User: The target is a KTSC domain containing protein.

Target sequence: MAHYAYLQNQIVVDIIVGKDENELIDGLDPETYYAIGTPYTVKRTSYNGRIRYNYAGIGYVYDSIRDAFIPPKCHDEAVIDEATCRWTCANSDHDVVFPE

Starting antibody Fv, with heavy (HC) and light (LC) chains each numbered sequentially: VH: QVQLVQSGAEVKKPGSSVKVSCKVSGGSLSNFAINWVRQAPGQGLEWMGRILPIAGLTNYAQKFQGRVTITADESTSTAYMELSSLRSEDTAVYYCARQDHSSALDIWGQGTMVTVSS VL: DIQMTQSPSSLSASVGDRVTITCQASQDVIPFFNWYQHKPGKAPNLLISDAKYLETGVPSRFSGSGSGTHFTFTISSLQPEDIATYYCQHLNPFFPRTFGQGTKLEIK

Backbone model:
């Protein structure tokens, strides 16, 4: 069982649970299959964050260059940590908390 | 804890419009989708649409396309649903509900009764 | 559009009975179902997400299962406070989110 993010303009708008990434559905990979009949792009995500850096959430941005789901920027001055694809900044007032 | 608090009951005439508010407290409005669901007397739940403010995205049920407008005011942490050209069959309880990081509607407002009568 | 057929439309059972409600989608497009409890005068309450995951604080007598086009919601031992209408909901990003028509549950 795998998770799939639906994207509009590179922003995650929904997440579903679907078939494993190596299972074909009517001869198609799940990302292709789950996009059929929708205006969205579909990208696989992992609940434990093992692919594309972070488990996708609604409002996350898919960065196609890094191949990463990136949470919303916390503050204008925040800087991305390239190892985690998460924002770092001096301000401790964040809406999203990640495990260390 | 996050709460959704809706505006009070309304009585409207056919052909008019109603705008129901949904104030989010204890959390961020912009990072979640706010959905609108109604229930007419004796009927089931009916999804009307949603807004995801961070994406500038609205989605409307086809039945309501052209009559419903869903907006958000981030400065007041309030979402709005406006339904125009009201008919008697629009008499219902209107709910707002938060969609967290999944498809599920996990936190609901208390509901707003809208009565459309001449 | 994807149609959701919820069965039965109403149900009367005794305290302690096992209650089963089913929901069937017209197509196997997006395999994601949620279950809601709605008591008169209250807001709907999410019970089960993603077909089988029990929400925090929901009693363990509630469960869900299923995949594809057929989904099942079960109360293992009916309690008096379980009087409500129960709704399935299917996620459909292309089509609107669709609720089943509801199952009204009453105690004999």
């Amino acid at each position: 069982m795998a998770h799939y993010a639906y994207l509009q303009n590179q922003i995650v708008v929904d997440i579903i649970v679907g078939k494993d990434e190596n299972e074909l559905i009517d001869g198609l990979d799940p990302e292709t299959y789950y996009a059929i009949g929708t205006p969205y792009t579909v990208k696989r995500t992992s609940y434990n964050g093992r692919i594309r850096y972070n488990y996708a959430g609604i409002g996350y941005v898919y960065d196609s260059i890094r191949d990463a789901f990136i949470p919303p920027k916390c503050h204008d001055e925040a800087v991305i940590d390239e190892a985690t694809c998460r924002w770092t900044c001096a301000n401790s007032d964040h809406d999203v908390v990640f495990p260390e | 804890q996050v709460q959704l608090v809706q505006s009070g009951a309304e009585v409207k005439k056919p052909g008019s419009s109603v705008k129901v508010s949904c104030k989010v407290s204890g959390g961020s409005l912009s990072n979640f989708a706010i959905n609108w669901v109604r229930q007419a007397p004796g009927q089931g739940l009916e999804w009307m649409g949603r807004i995801l403010p961070i994406a500038g995205l609205t989605n409307y049920a086809q039945k309501f396309q052209g009559r419903v407008t869903i907006t958000a005011d981030e400065s007041t942490s309030t979402a709005y649903m406006e339904l125009s050209s009201l008919r008697s069959e629009d008499t219902a309880v209107y709910y707002c509900a938060r969609q967290d990081h999944s498809s599920a509607l996990d936190i609901w407002g208390q509901g707003t009764m809208v009565t459309v009568s001449s | 559009d994807i149609q959701m057929t919820q069965s039965p439309s109403s149900l009367s059972a005794s305290v302690g009975d096992r209650v089963t409600i089913t929901c069937q989608a017209s197509q196997d497009v997006i395999p994601f179902f949620n279950w809601y409890q709605h008591k008169p005068g209250k807001a709907p309450n999410l019970l089960i997400s993603d077909a089988k995951y029990l929400e925090t604080g929901v009693p363990s007598r509630f469960s869900g299962s299923g995949s594809g086009t057929h989904f099942t919601f079960t109360i293992s031992s009916l309690q008096p406070e379980d009087i409500a209408t129960y709704y399935c909901q299917h996620l459909n990003p292309f089509f609107p989110r669709t609720f089943g028509q509801g199952t009204k549950l009453e105690i004999k």

All structures and binding outcomes here are predictions, and none is measured.

Is binding enhanced by the variant with HC A55W and S103Y?

Reply: No, predicted binding is diminished. HC Ala55 in CDR-H2 rests against target Ile11, and HC Ser103 in CDR-H3 grazes target Ile15. The new rings may be too bulky, but the variant has no reliable pose to show this. The starting design remains the parent sequence.

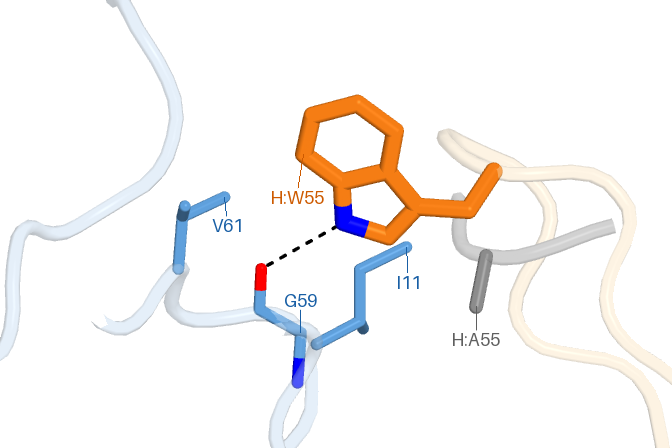
HC A55W is shown with target Ile11, Gly59 and Val61, with the old side chain gray, the new one orange and the target blue. Only one of the repeated predictions is pictured each time, with dashes for its possible hydrogen bonds; the text counts only contacts that most of the models share.

User: What happens if we go with HC S102I and LC D50Y?

Reply: Modelled binding gets weaker, so both are dropped. HC Ser102 originally brushes target Ile58, and LC Asp50 in CDR-L2 brushes target Val17. With the larger, more hydrophobic replacements, the antibody's placement is uncertain, leaving the cause open.

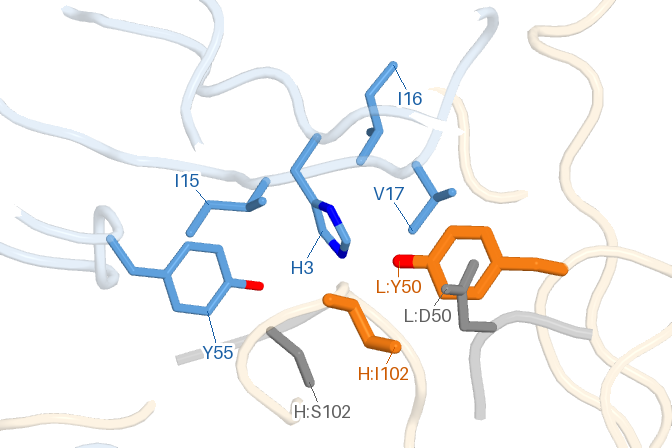
LC D50Y and HC S102I are shown with target His3, Ile15, Ile16, Val17 and Tyr55.

User: Is the binder worse than the parent sequence after HC N59T?

Reply: No, it is predicted to bind about the same, and the swap is not kept. The shorter threonine loses a faint CDR-H2 contact with target Tyr40, which apparently matters little.

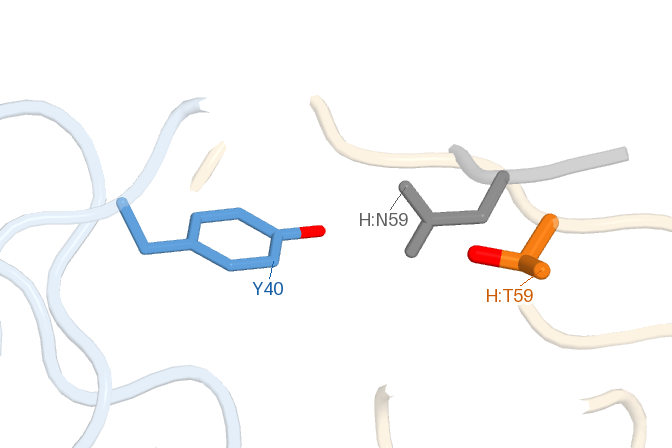
HC N59T is shown with target Tyr40.

User: Is HC I54A and H101Y with LC P93V an upgrade?

Reply: No, a predicted downgrade, so the parent sequence stands. Beforehand, HC Ile54 in CDR-H2 skims target Ile11, Gly59 and Pro72, HC His101 in CDR-H3 lies against target Gly57 and Tyr60, and LC Pro93 in CDR-L3 meets target Tyr6. No dependable pose emerges afterward, and no single swap can be blamed.

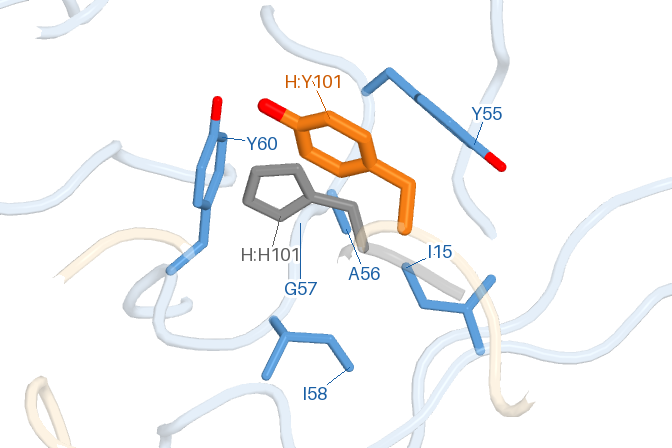
HC H101Y is shown with target Ile15, Tyr55, Gly57 and Tyr60.

User: Is binding enhanced by HC D100Q with LC F32N?

Reply: Yes, predicted binding is enhanced, and this becomes the parent sequence. HC Asp100 only grazes target Ile58, whereas Gln100 forms a backbone-to-backbone hydrogen bond with it. In CDR-L1, LC Phe32 only brushes target Val17, whereas Asn32 hydrogen-bonds to its backbone and packs against target Ile16. Satisfying exposed backbone groups plausibly helps, though the two contributions cannot be separated.

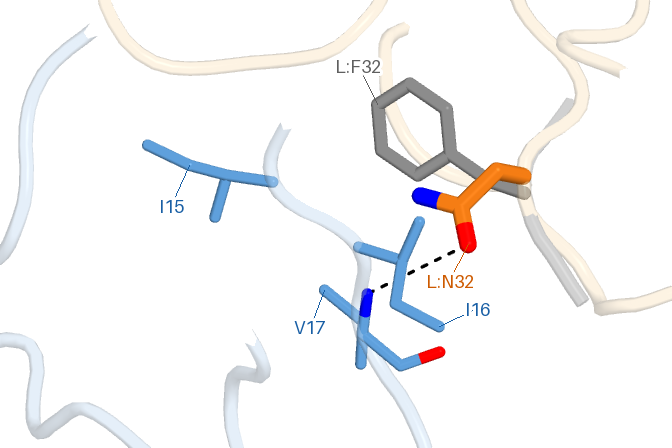
LC F32N is shown with target Ile15, Ile16 and Val17.

User: What happens if we go with HC H101Y alone?

Reply: Computed binding improves, and the swap joins the parent sequence. HC His101 now has only glancing contacts, while Tyr101 hydrogen-bonds through its backbone to target Tyr55. The larger ring may seat the loop better. The earlier loss involving this swap presumably reflects its companion swaps or the different parent sequence.

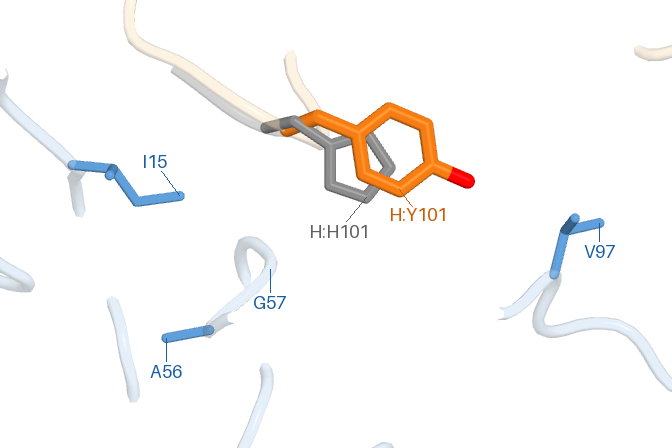
HC H101Y is shown with target Ile15, Ala56, Gly57 and Val97.

User: Is the binder worse after HC L52V with LC Y53R and P93F?

Reply: No, it is predicted to bind far better, and all three carry forward. HC Val52 keeps leucine's packing with target Val13 but gives up Ile58. LC Arg53 in CDR-L2 lies against target Tyr47, where the old tyrosine has no stable partner. LC Phe93 loses proline's faint contacts with target Tyr6 and Tyr40.

Elsewhere, HC Ala55 gains a backbone hydrogen bond to target Gln8, and HC Tyr101 adds packing with target Ala56 and a hydrogen bond to Tyr60. The smaller valine may let the loops settle, and arginine suits aromatic neighbors, but no swap is isolated.

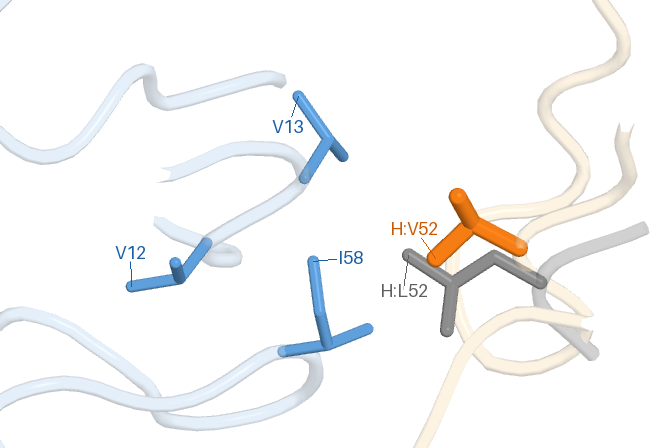
HC L52V is shown with target Val12, Val13 and Ile58.

User: Is HC N31S with LC I30L an upgrade?

Reply: No, more of a predicted sidegrade, and neither is kept. HC Ser31 in CDR-H1 sheds marginal contacts with target Asp95 and Val96. LC Leu30 in CDR-L1 retains target Tyr34 and adds Gly18, but HC Tyr101 loses a hydrogen bond to target Val97's backbone, so gains and losses may cancel.

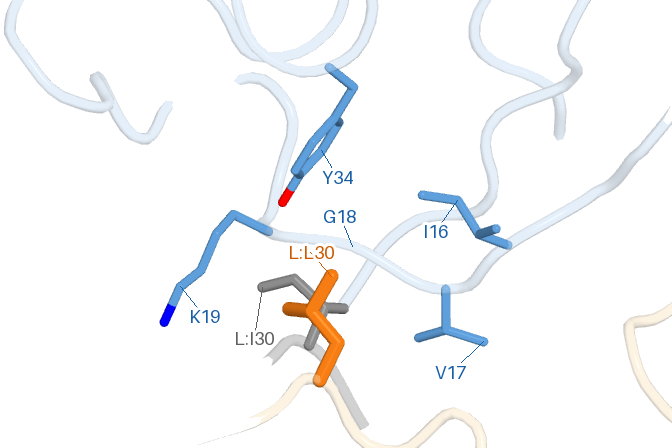
LC I30L is shown with target Ile16 through Lys19 and Tyr34.

User: Is binding enhanced by HC S30N with LC P31A?

Reply: No, predicted binding is essentially unaltered, so the parent sequence stays. HC Asn30 in CDR-H1 skims target Ile58, Gly59 and Pro72, just as serine does. LC Ala31 keeps proline's contact with target Met1 and adds Val17, without evident benefit.

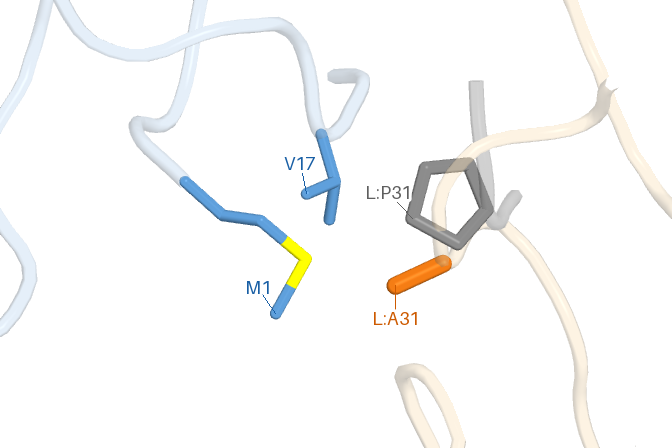
LC P31A is shown with target Met1 and Val17.

User: What happens if we go with LC D50W and L91G?

Reply: Modelled binding is roughly unchanged, and both are set aside. LC Asp50 contacts target Val17, while Trp50 also spreads over His3, Ile15, Ile16 and Tyr47. LC Gly91 in CDR-L3 loses leucine's light touch on target Asp14 and Ile16. Glycine's flexibility might offset the broader packing, but the contacts do not settle this.

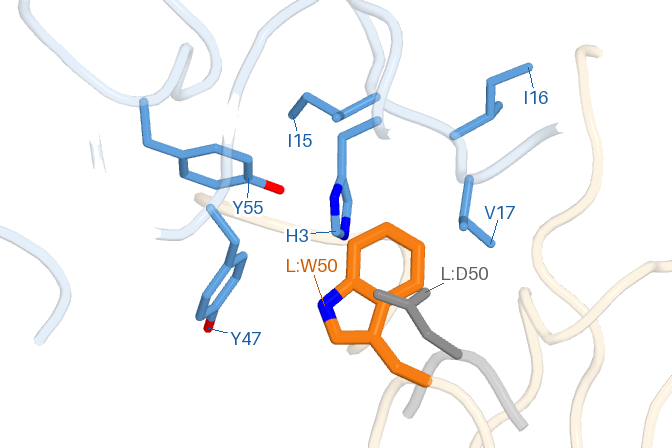
LC D50W is shown with target His3, Ile15 through Val17, Tyr47 and Tyr55.

User: Is the binder worse after HC I54A with LC I30G?

Reply: No, it is expected to bind about the same, and the parent sequence holds. HC Ala54 grazes target Ile11 and Gly59 as isoleucine does. LC Gly30 loses the packing against target Tyr34, which therefore looks dispensable.

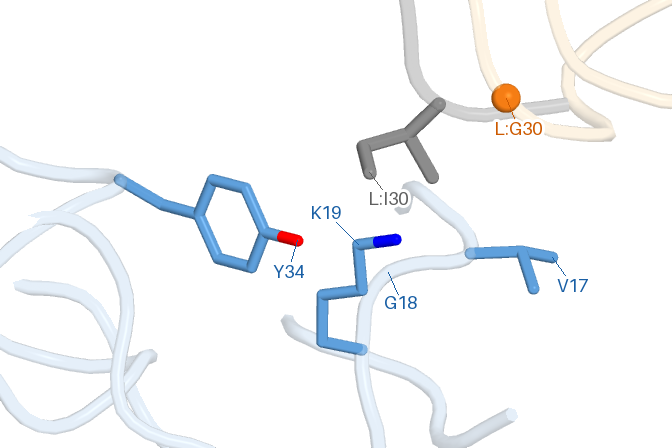
LC I30G is shown with target Val17 through Lys19 and Tyr34.

User: Is HC V52S with LC I30N an upgrade?

Reply: No, a computed downgrade, and it is discarded. HC Val52 nestles against target Val13, which serine hardly reaches. LC Asn30 trades target Tyr34 for Gly18. Since LC position 30 appears to tolerate leucine and glycine, lost hydrophobic packing at HC position 52 is the likelier cause.

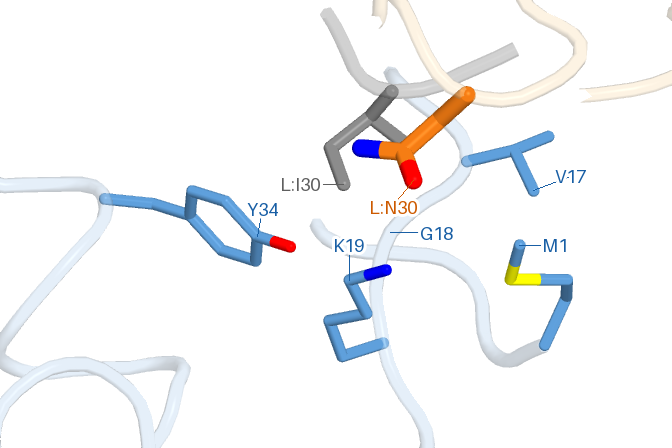
LC I30N is shown with target Met1, Val17 through Lys19 and Tyr34.

User: Is binding enhanced by HC I54A with LC I30L and P31A?

Reply: No, it is essentially unaltered in the prediction, and none carries forward. HC Ala54 stays peripheral, LC Leu30 moves from target Tyr34 to Gly18 and Lys19, and LC Ala31 again adds target Val17. This stretch of CDR-L1 seems to accept several arrangements.

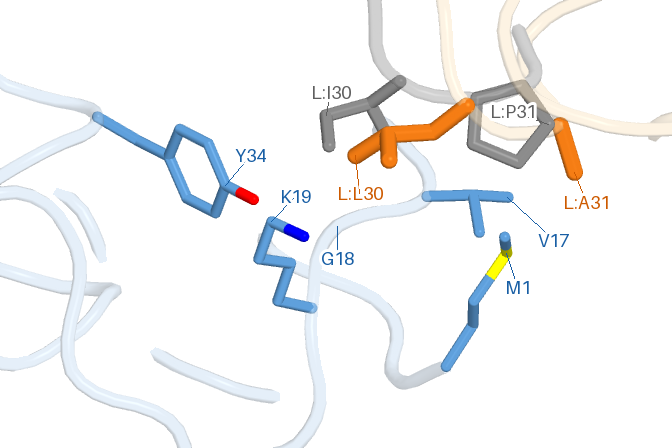
LC I30L and P31A are shown with target Met1, Val17 through Lys19 and Tyr34.

User: What happens with HC I54A alone?

Reply: Nothing really; predicted binding is roughly unchanged, and the swap is not adopted. Either side chain merely brushes target Ile11 and Gly59, suggesting that isoleucine's bulk adds little in this parent sequence.

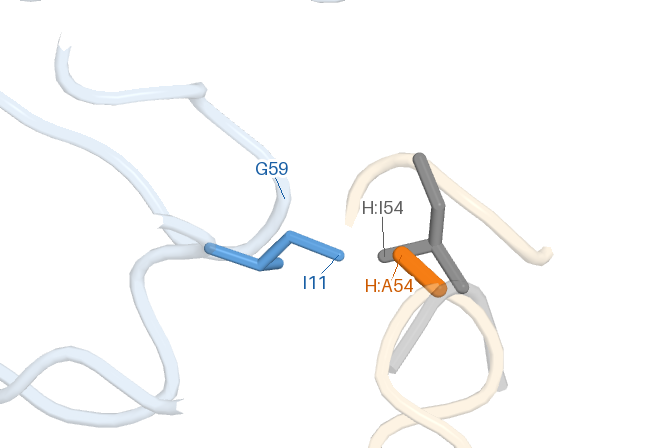
HC I54A is shown with target Ile11 and Gly59.

User: Is the binder worse after HC S28K, R50I and Q100V?

Reply: Yes, it is predicted to bind worse, so the parent sequence remains. HC Lys28 in CDR-H1 keeps serine's packing with target Asp95, adding a salt bridge there and a hydrogen bond to target Cys74's backbone. HC Val100 preserves the backbone bond with target Ile58. However, HC Ile50 in CDR-H2 loses arginine's salt bridge to target Asp14 and its hydrogen bond to target Val13's backbone, and HC Val52 stops packing there too. Those losses probably outweigh the gains.

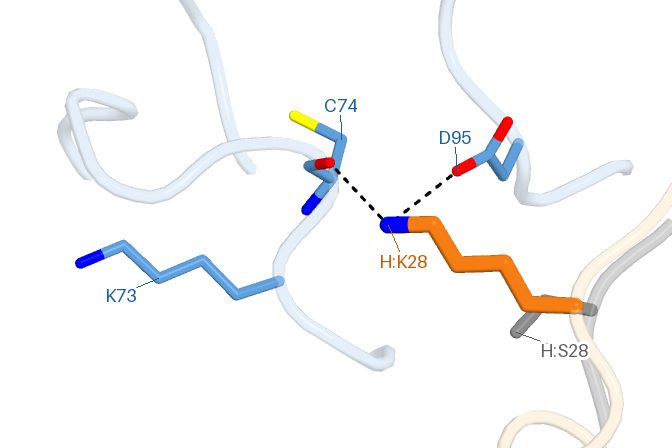
HC S28K is shown with target Lys73, Cys74 and Asp95.

User: Which design is best overall?

Reply: The one with HC L52V, D100Q and H101Y plus LC F32N, Y53R and P93F. It has a confident pose and is predicted to bind far better than the start.

Its sequence: VH: QVQLVQSGAEVKKPGSSVKVSCKVSGGSLSNFAINWVRQAPGQGLEWMGRIVPIAGLTNYAQKFQGRVTITADESTSTAYMELSSLRSEDTAVYYCARQQYSSALDIWGQGTMVTVSS VL: DIQMTQSPSSLSASVGDRVTITCQASQDVIPNFNWYQHKPGKAPNLLISDAKRLETGVPSRFSGSGSGTHFTFTISSLQPEDIATYYCQHLNFFFPRTFGQGTKLEIK

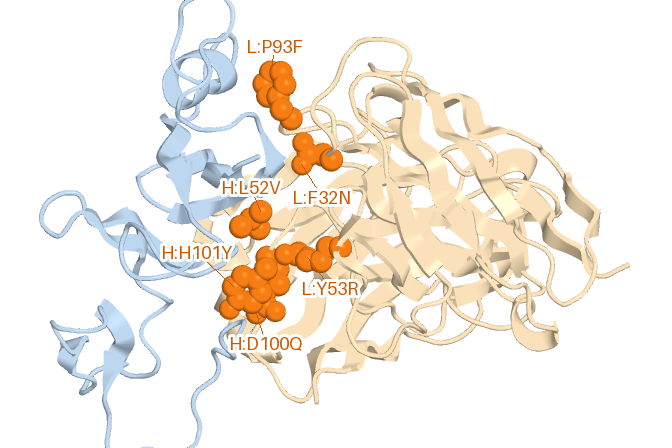
The final complex shows the target in pale blue and the binder in pale orange, with changed side chains as orange spheres.

User: What does this target want from a binder?

Reply: The predictions favor hydrogen bonds to the target's backbone, supported by compact packing. Along the target's strand, that means HC Arg50 and LC Arg97 pairing with target Asp14, a hydrophobic HC residue 52 against target Val13, and a small polar LC Asn32 bonding to target Val17. In CDR-H3, they favor a backbone bond from HC position 100 to target Ile58, and aromatic HC Tyr101 beside target Tyr55 and Tyr60. LC Arg53 against target Tyr47 may also help.

HC position 54 and LC positions 30 and 31 look permissive. The predictions argue against removing HC Arg50, putting serine at HC position 52, or adding bulk around HC positions 55, 102 and 103, though each warning rests on combined swaps.